Side-chain changes in a nanobody designed against an LprI domain

The target was the lysozyme inhibitor LprI N-terminal domain-containing protein from Neisseria bacilliformis: MSNPTSKTGTVLLFLFASANAFADAMPLEHTIRDACSDRHFAQVDVQACIKQNADRSETVWQNAQAQTIAKIKQWDEEQRYKDAALQKYAAAEQSFAAYRNRYCDWAASLGGGAIGTARTMRKNACIAEQNRTHAKQVQEIMKNWTF

The starting binder was a 126-residue nanobody: EVQLLESGGGEVQPGGSLRLSCAASGFTFKLYFMSWYRQAPGKQREWVSTIGLVGGTIYAESVKGRFTISRDNAKNTLYLQMSSLRAEDTAVYYCAATSFDGTGGDVTDEDGYDYWGQGTLVTVKP

This is the structural model for those sequences.
Amino acid sequence: MSNPTSKTGTVLLFLFASANAFADAMPLEHTIRDACSDRHFAQVDVQACIKQNADRSETVWQNAQAQTIAKIKQWDEEQRYKDAALQKYAAAEQSFAAYRNRYCDWAASLGGGAIGTARTMRKNACIAEQNRTHAKQVQEIMKNWTF
Amino acid sequence: EVQLLESGGGEVQPGGSLRLSCAASGFTFKLYFMSWYRQAPGKQREWVSTIGLVGGTIYAESVKGRFTISRDNAKNTLYLQMSSLRAEDTAVYYCAATSFDGTGGDVTDEDGYDYWGQGTLVTVKP
Repeated sequence: MSNPTSKTGTVLLFLFASANAFADAMPLEHTIRDACSDRHFAQVDVQACIKQNADRSETVWQNAQAQTIAKIKQWDEEQRYKDAALQKYAAAEQSFAAYRNRYCDWAASLGGGAIGTARTMRKNACIAEQNRTHAKQVQEIMKNWTF
Repeated sequence: EVQLLESGGGEVQPGGSLRLSCAASGFTFKLYFMSWYRQAPGKQREWVSTIGLVGGTIYAESVKGRFTISRDNAKNTLYLQMSSLRAEDTAVYYCAATSFDGTGGDVTDEDGYDYWGQGTLVTVKP
């Protein structure tokens, strides 16, 4: 009885090794912050670099929206189903925007004692990550949707 | 019939502010990407700003930090709040709308915009 529970510890070690492989990935927001810090010396320039990444991520996201809408409009289906798909997509995009803002406020708050410009930089890097990841997910769905 | 009607243009001193409006009708406003473009005398028309379906905003570098695009889907109205105006901002400002039903998916590409207003003149005095 007691030795079989020791064997479960061995199984957890194998699961541990699998979890370690996933733990090596760096979040995209951290990669953006590091790249901007490597490129610029002054903190004002690092902050501007991160802000530019967030601004560019908005364009990436809006272009994914435009591509999605265009493909739904080309769908060989009755207009009422295309309208329903567009309305549900617009509603889903509104929910993502609200989620992203709250999520990035929360994620920025985990910077510990960082206040002011450091918090703003963390929030903007989070926004850039969230917009790009979401746009990619939508693009993958639409790429795999055929008619 | 689709209509886009700009208003709010006029003369302003350098460093001044103006608010442009664009009243829209004849389409489902909330499902359209909305943009401002401008054309200075003797220049090509240039992109100024875009606001997406969920209120996300993007700006040309020349206006970033000085201009604010916004929309009111309940009033079918697009806005451009312009501040810290400069002589180089003198232009006719156009409201444009698209749902991207045949061209590429770049929201800043002029060729993707189906509907255009007649424009409103903004003059920033020397």

The site lay on target helices rich in glutamine and alanine. From the nanobody's CDR1 loop, F33 rested on target Q62, Q65 and A66. CDR2 spanned from target E58 and T59 across to E93 and Q94, while CDR3 reached from Q62 to K73. Binder K64, in the framework, formed a salt bridge with target D55. Residues are numbered sequentially along each chain, not by an antibody scheme.

All the structures and outcomes here are predictions from a model, and none was checked by experiment. Each design made one change to the best binder so far, the incumbent, and was compared with it.

The first design, L31→W in CDR1, was predicted to weaken binding. The leucine had only grazed target A90, and with tryptophan there the model could not place the binder reliably. The large indole ring may have been hard to accommodate, but there were no dependable contacts to confirm that.

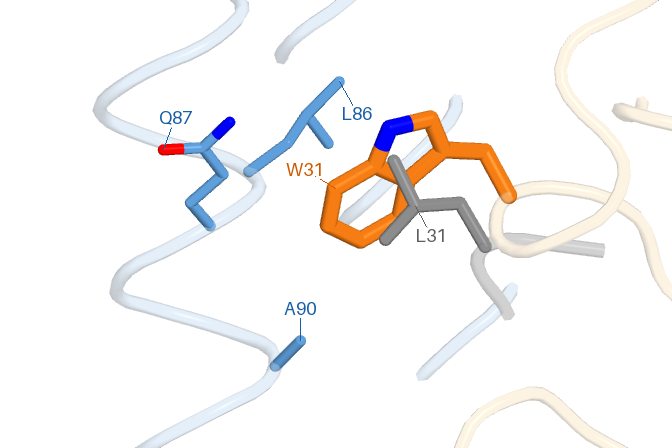
L31→W beside target L86, Q87 and A90, with the old side chain in gray, the new one in orange and target residues in blue. In every panel, a dashed line is a polar contact in that particular model; the text follows the consensus of the predictions, so the two can differ.

V107→Y, in CDR3, was strongly disfavored by the calculation. The valine had done two jobs, lying against target Q62 while its backbone hydrogen-bonded to N63. The tyrosine variant had no trustworthy bound arrangement. A backbone hydrogen bond holds a residue close to its partner, which perhaps left too little room for a ring.

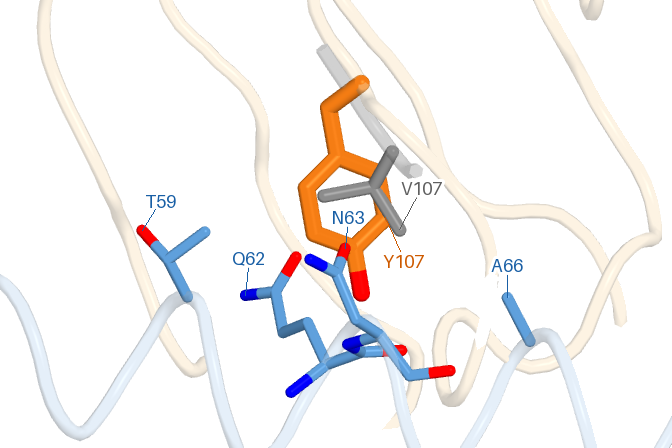
V107→Y laid onto the earlier design's pose, with target T59, Q62, N63 and A66.

With G105→I, also in CDR3, the nanobody was predicted to bind more tightly. Glycine had skimmed target N63, A66 and Q67, whereas isoleucine settled against A66. Alanine's small methyl group leaves space on a helix surface, and covering that spot with a nonpolar side chain plausibly supplied the gain. This design became the incumbent.

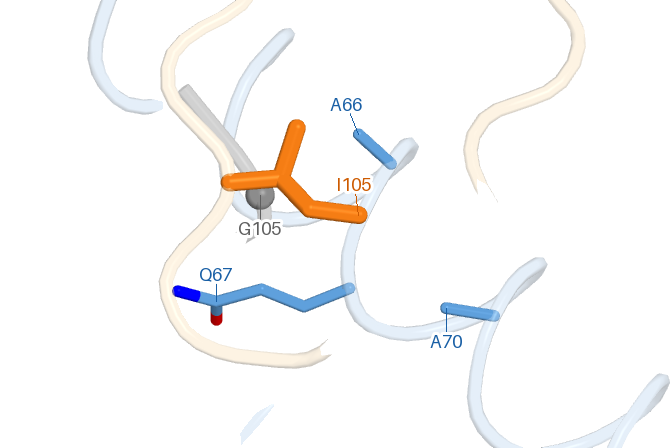
G105→I with target A66, Q67 and A70.

The CDR3 change S99→G was predicted to boost binding. Serine had hydrogen-bonded to target K73, and glycine held the same partner through its backbone, although binder F33 lost its packing against target A66. The hydroxyl therefore seemed dispensable. Removing the side chain may have let the backbone approach the lysine more comfortably. G99 was carried forward alongside I105.

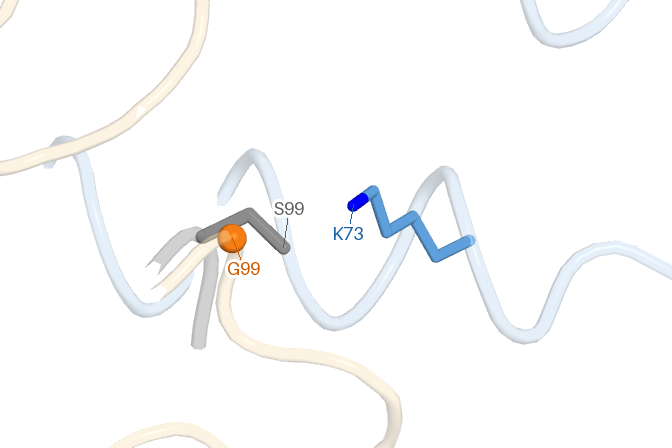
S99→G with target K73.

I105→V left predicted binding about the same. In the incumbent, this CDR3 isoleucine now made only light contact with target N63 and A66, while the valine sat against Q67. Both side chains are nonpolar and branch at the beta carbon, next to the backbone, and that shared character seemed to matter more than the exact partner. Isoleucine stayed.

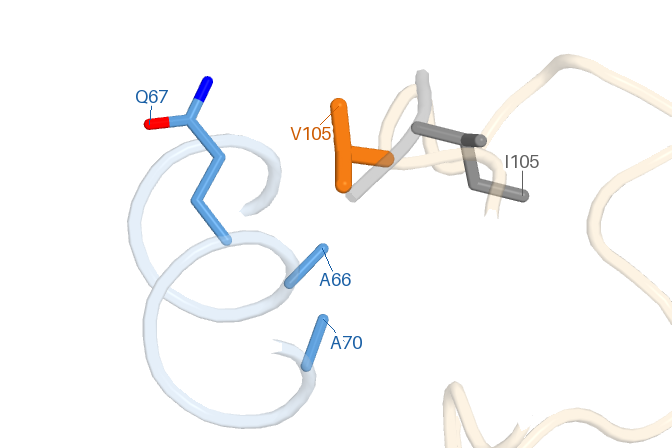
I105→V with target A66, Q67 and A70.

Back in CDR1, L31→F came out far behind in the prediction. Leucine had brushed target L86, Q87 and A90, and phenylalanine pressed more fully on L86 and Q87. Those contacts did not explain the loss. Together with the tryptophan result, it suggested that aromatic bulk suited this edge of the interface poorly.

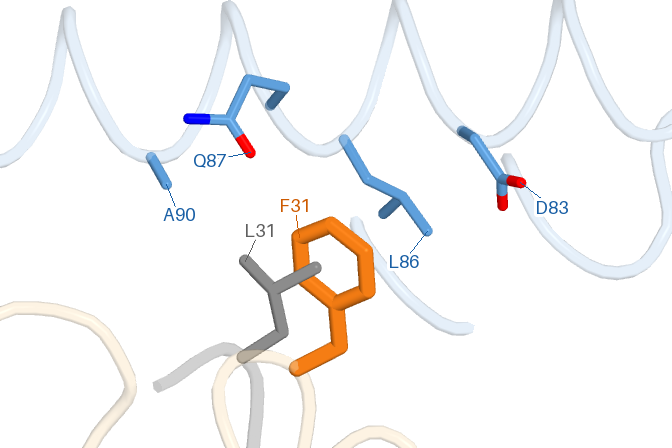
L31→F with target D83, L86, Q87 and A90.

G99→L in CDR3 was predicted to diminish binding sharply. Glycine had offered its backbone to target K73, but the leucine variant could not be positioned with confidence. With glycine ahead of serine and leucine far behind glycine, the likely reading was that this position had little space, or needed a backbone shape that glycine adopts most easily.

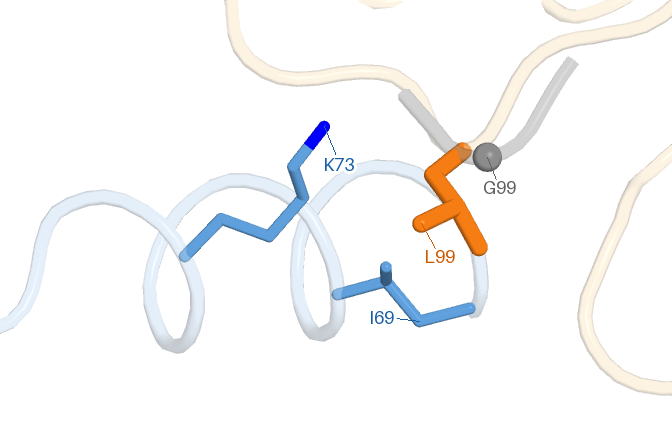
G99→L with target I69 and K73.

The design carrying I58→K in CDR2 was predicted to bind much more weakly. Isoleucine had lain across target E58 and T59, and no reliable complex emerged with lysine. A positive charge near a glutamate can look attractive, but glutamate and threonine also have nonpolar carbons, which a compact, branched side chain probably covered better than a long, flexible one.

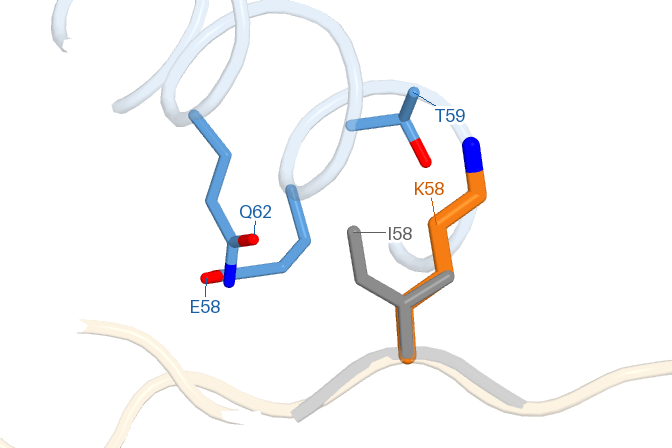
I58→K laid onto the earlier design's pose, with target E58, T59 and Q62.

At the same position, I58→L was heavily disfavored by the calculation. Leucine kept the packing against target E58 and T59 and added Q62, so the contacts alone gave no reason for the drop. It has the same atoms as isoleucine but branches one carbon farther out. Lysine also lacks the beta branch, which hinted that this particular shape mattered.

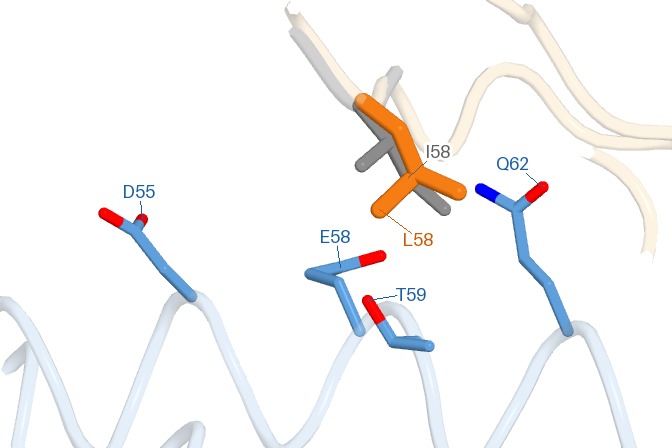
I58→L with target D55, E58, T59 and Q62.

V54→P in CDR2 was predicted to weaken binding. Valine had nestled among target W61, E93, Q94 and A97, and proline retained only Q94. Elsewhere, binder L31 gained packing on target L86, binder F33 met target I69, and the backbone of binder T50 hydrogen-bonded to target Q62. Binder V107, however, lost its hold on both Q62 and N63. Proline's ring restricts the backbone, so it may have reshaped the loop and shifted the whole nanobody.

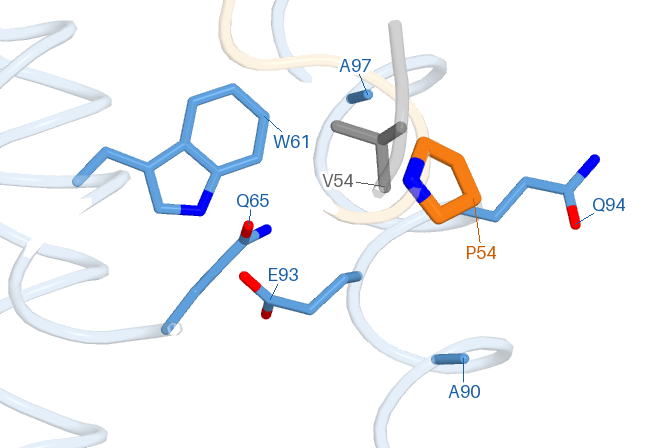
V54→P with target W61, Q65, A90, E93, Q94 and A97.

Another CDR2 change, T50→I, came out behind in the prediction. Both residues made only glancing contact with target Q62, leaving the cause unclear. One possibility was that a larger, wholly nonpolar group made a poorer neighbor for the glutamine's amide than threonine with its hydroxyl.

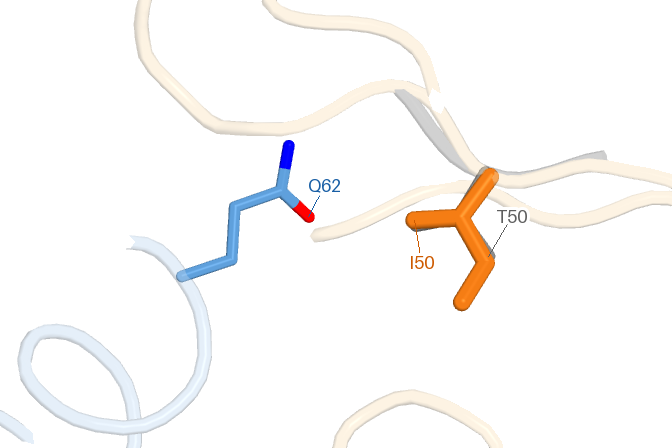
T50→I with target Q62.

In CDR3, G104→I was predicted to weaken binding greatly. Glycine had lightly touched target A66, Q67 and A70, while isoleucine found no consistent partner on the target. The same substitution had been favored one position along, but here the loop may have relied on glycine's flexibility to turn close to the helix.

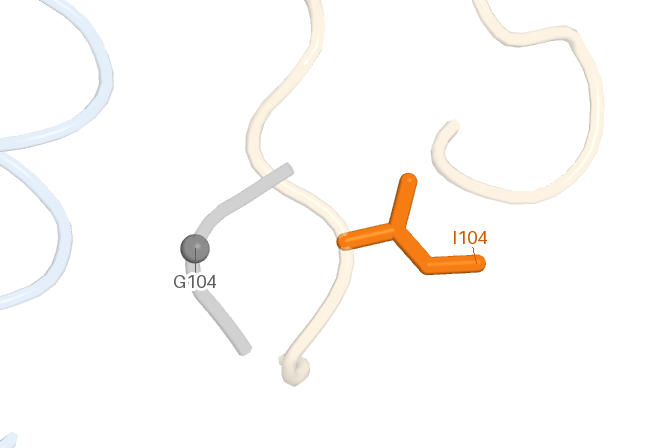
G104→I with the old binder laid onto the new pose and no target residue close enough to draw.

The calculation strongly disfavored F100→W in CDR3. Phenylalanine and tryptophan each rested on target A66, so no lost partner accounted for the result. The larger double ring gained nothing new and may have fitted less well between the loop and the helix.

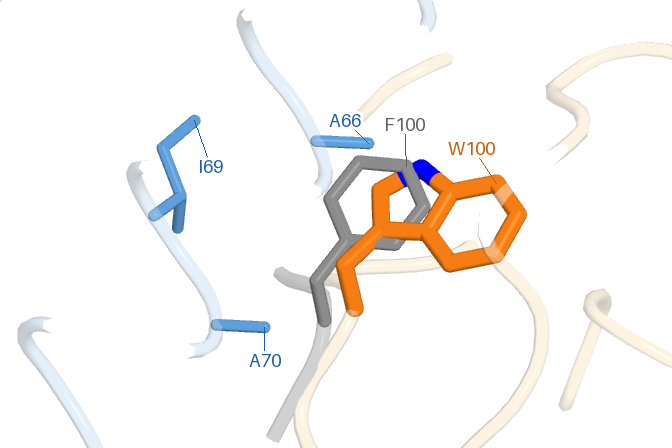
F100→W with target A66, I69 and A70.

With V107→F in CDR3, the nanobody was predicted to bind far more weakly. Valine's packing on target Q62 and backbone bond to N63 gave way to a complex too uncertain to interpret. Phenylalanine is tyrosine without the hydroxyl, so the two results pointed to the ring they share as a poor substitute for valine.

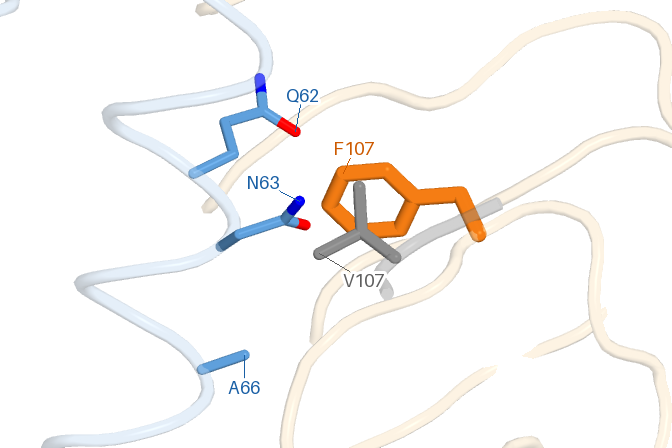
V107→F laid onto the earlier design's pose, with target Q62, N63 and A66.

G56→R in CDR2 fell far behind the incumbent in the prediction. The glycine backbone had hydrogen-bonded to target Q62, and with arginine the model settled on no convincing binding mode. A long, charged side chain could have crowded this close approach or disturbed the turn that presented the backbone.

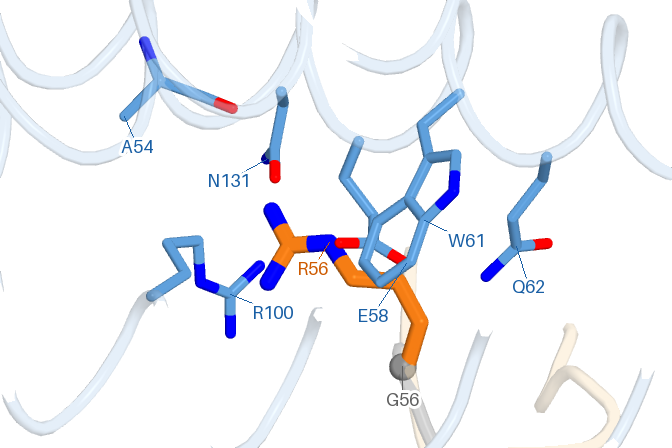
G56→R laid onto the earlier design's pose, with target A54, E58, W61, Q62, R100 and N131.

V54→T in CDR2 was predicted to strengthen binding. Threonine kept all of valine's packing against target W61, E93, Q94 and A97, though binder L53 no longer rested on target I69. Unlike proline, threonine preserves valine's shape, exchanging one methyl for a hydroxyl. That may have suited a patch lined partly by glutamate and glutamine, although no hydrogen bond from the hydroxyl was seen. This design became the incumbent.

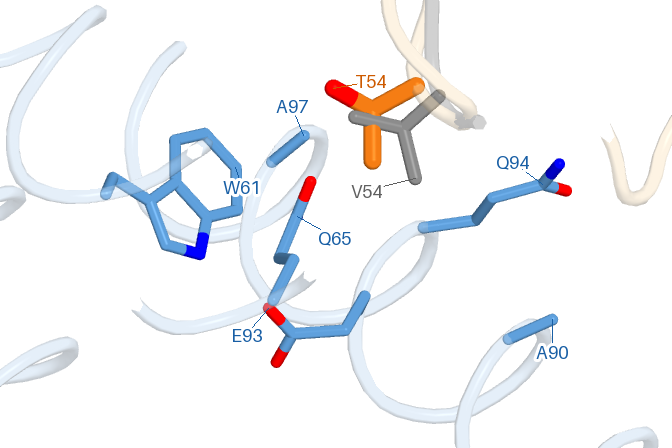
V54→T with target W61, Q65, A90, E93, Q94 and A97.

V107→N in CDR3 was predicted to diminish binding severely. Asparagine hydrogen-bonded to target Q62, but valine's packing there and its backbone bond to N63 disappeared, and binder I58 lost its packing on target T59. An exposed hydrogen bond competes with water and probably could not repay those losses. Since asparagine is fairly small, the preference for valine seemed to involve shape and nonpolar character as well as size.

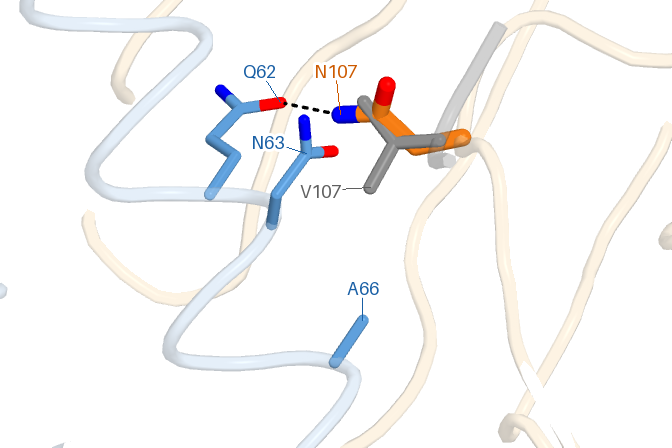
V107→N with target Q62, N63 and A66.

The best design overall was V54→T + S99→G + G105→I: EVQLLESGGGEVQPGGSLRLSCAASGFTFKLYFMSWYRQAPGKQREWVSTIGLTGGTIYAESVKGRFTISRDNAKNTLYLQMSSLRAEDTAVYYCAATGFDGTGIDVTDEDGYDYWGQGTLVTVKP

It came out far ahead of the starting nanobody in the prediction, with a confidently modelled interface. In that model, binder I105 lay against target Q67, and binder F100 covered target A66, I69 and A70. The backbone of binder L53 hydrogen-bonded to target Q94, and binder D101 formed a salt bridge with target K73.

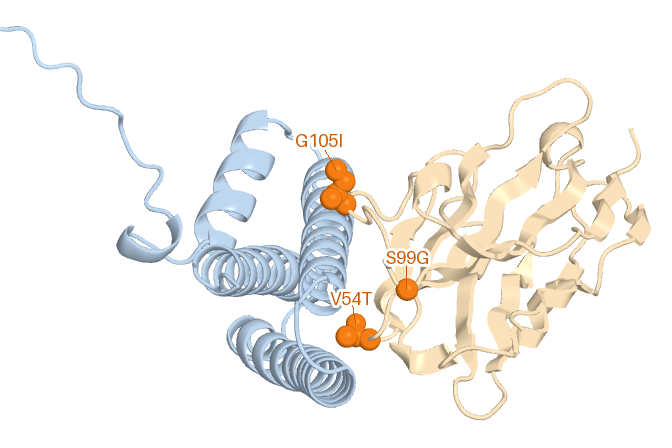
The whole final complex, with the target in pale blue, the binder in pale orange and the side chains that differ from the start as orange spheres.

Against this target, the predictions favored compact side chains and a backbone able to approach the helices closely. Target Q62 was a hub, met by binder F33, G56 and V107. Among the residues tried, glycine was preferred at binder positions 56 and 99, where the backbone made the hydrogen bonds, and at 104. Beta-branched residues were preferred at several packing positions: threonine at 54, isoleucine at 58, valine at 107, and either isoleucine or valine at 105. Binder F100 supplied a ring for the nonpolar patch around target A66, while binder K64 and D101 provided salt bridges whose contributions, like that of F33, were not tested separately.

The calculations argued against aromatic rings at binder positions 31 and 107, a larger ring at 100, and bulky replacements for those glycines. They also disfavored proline at 54, isoleucine at 50, lysine or leucine at 58, and asparagine at 107. An added contact was a poor guide on its own, as several designs gained one and were still predicted to bind more weakly.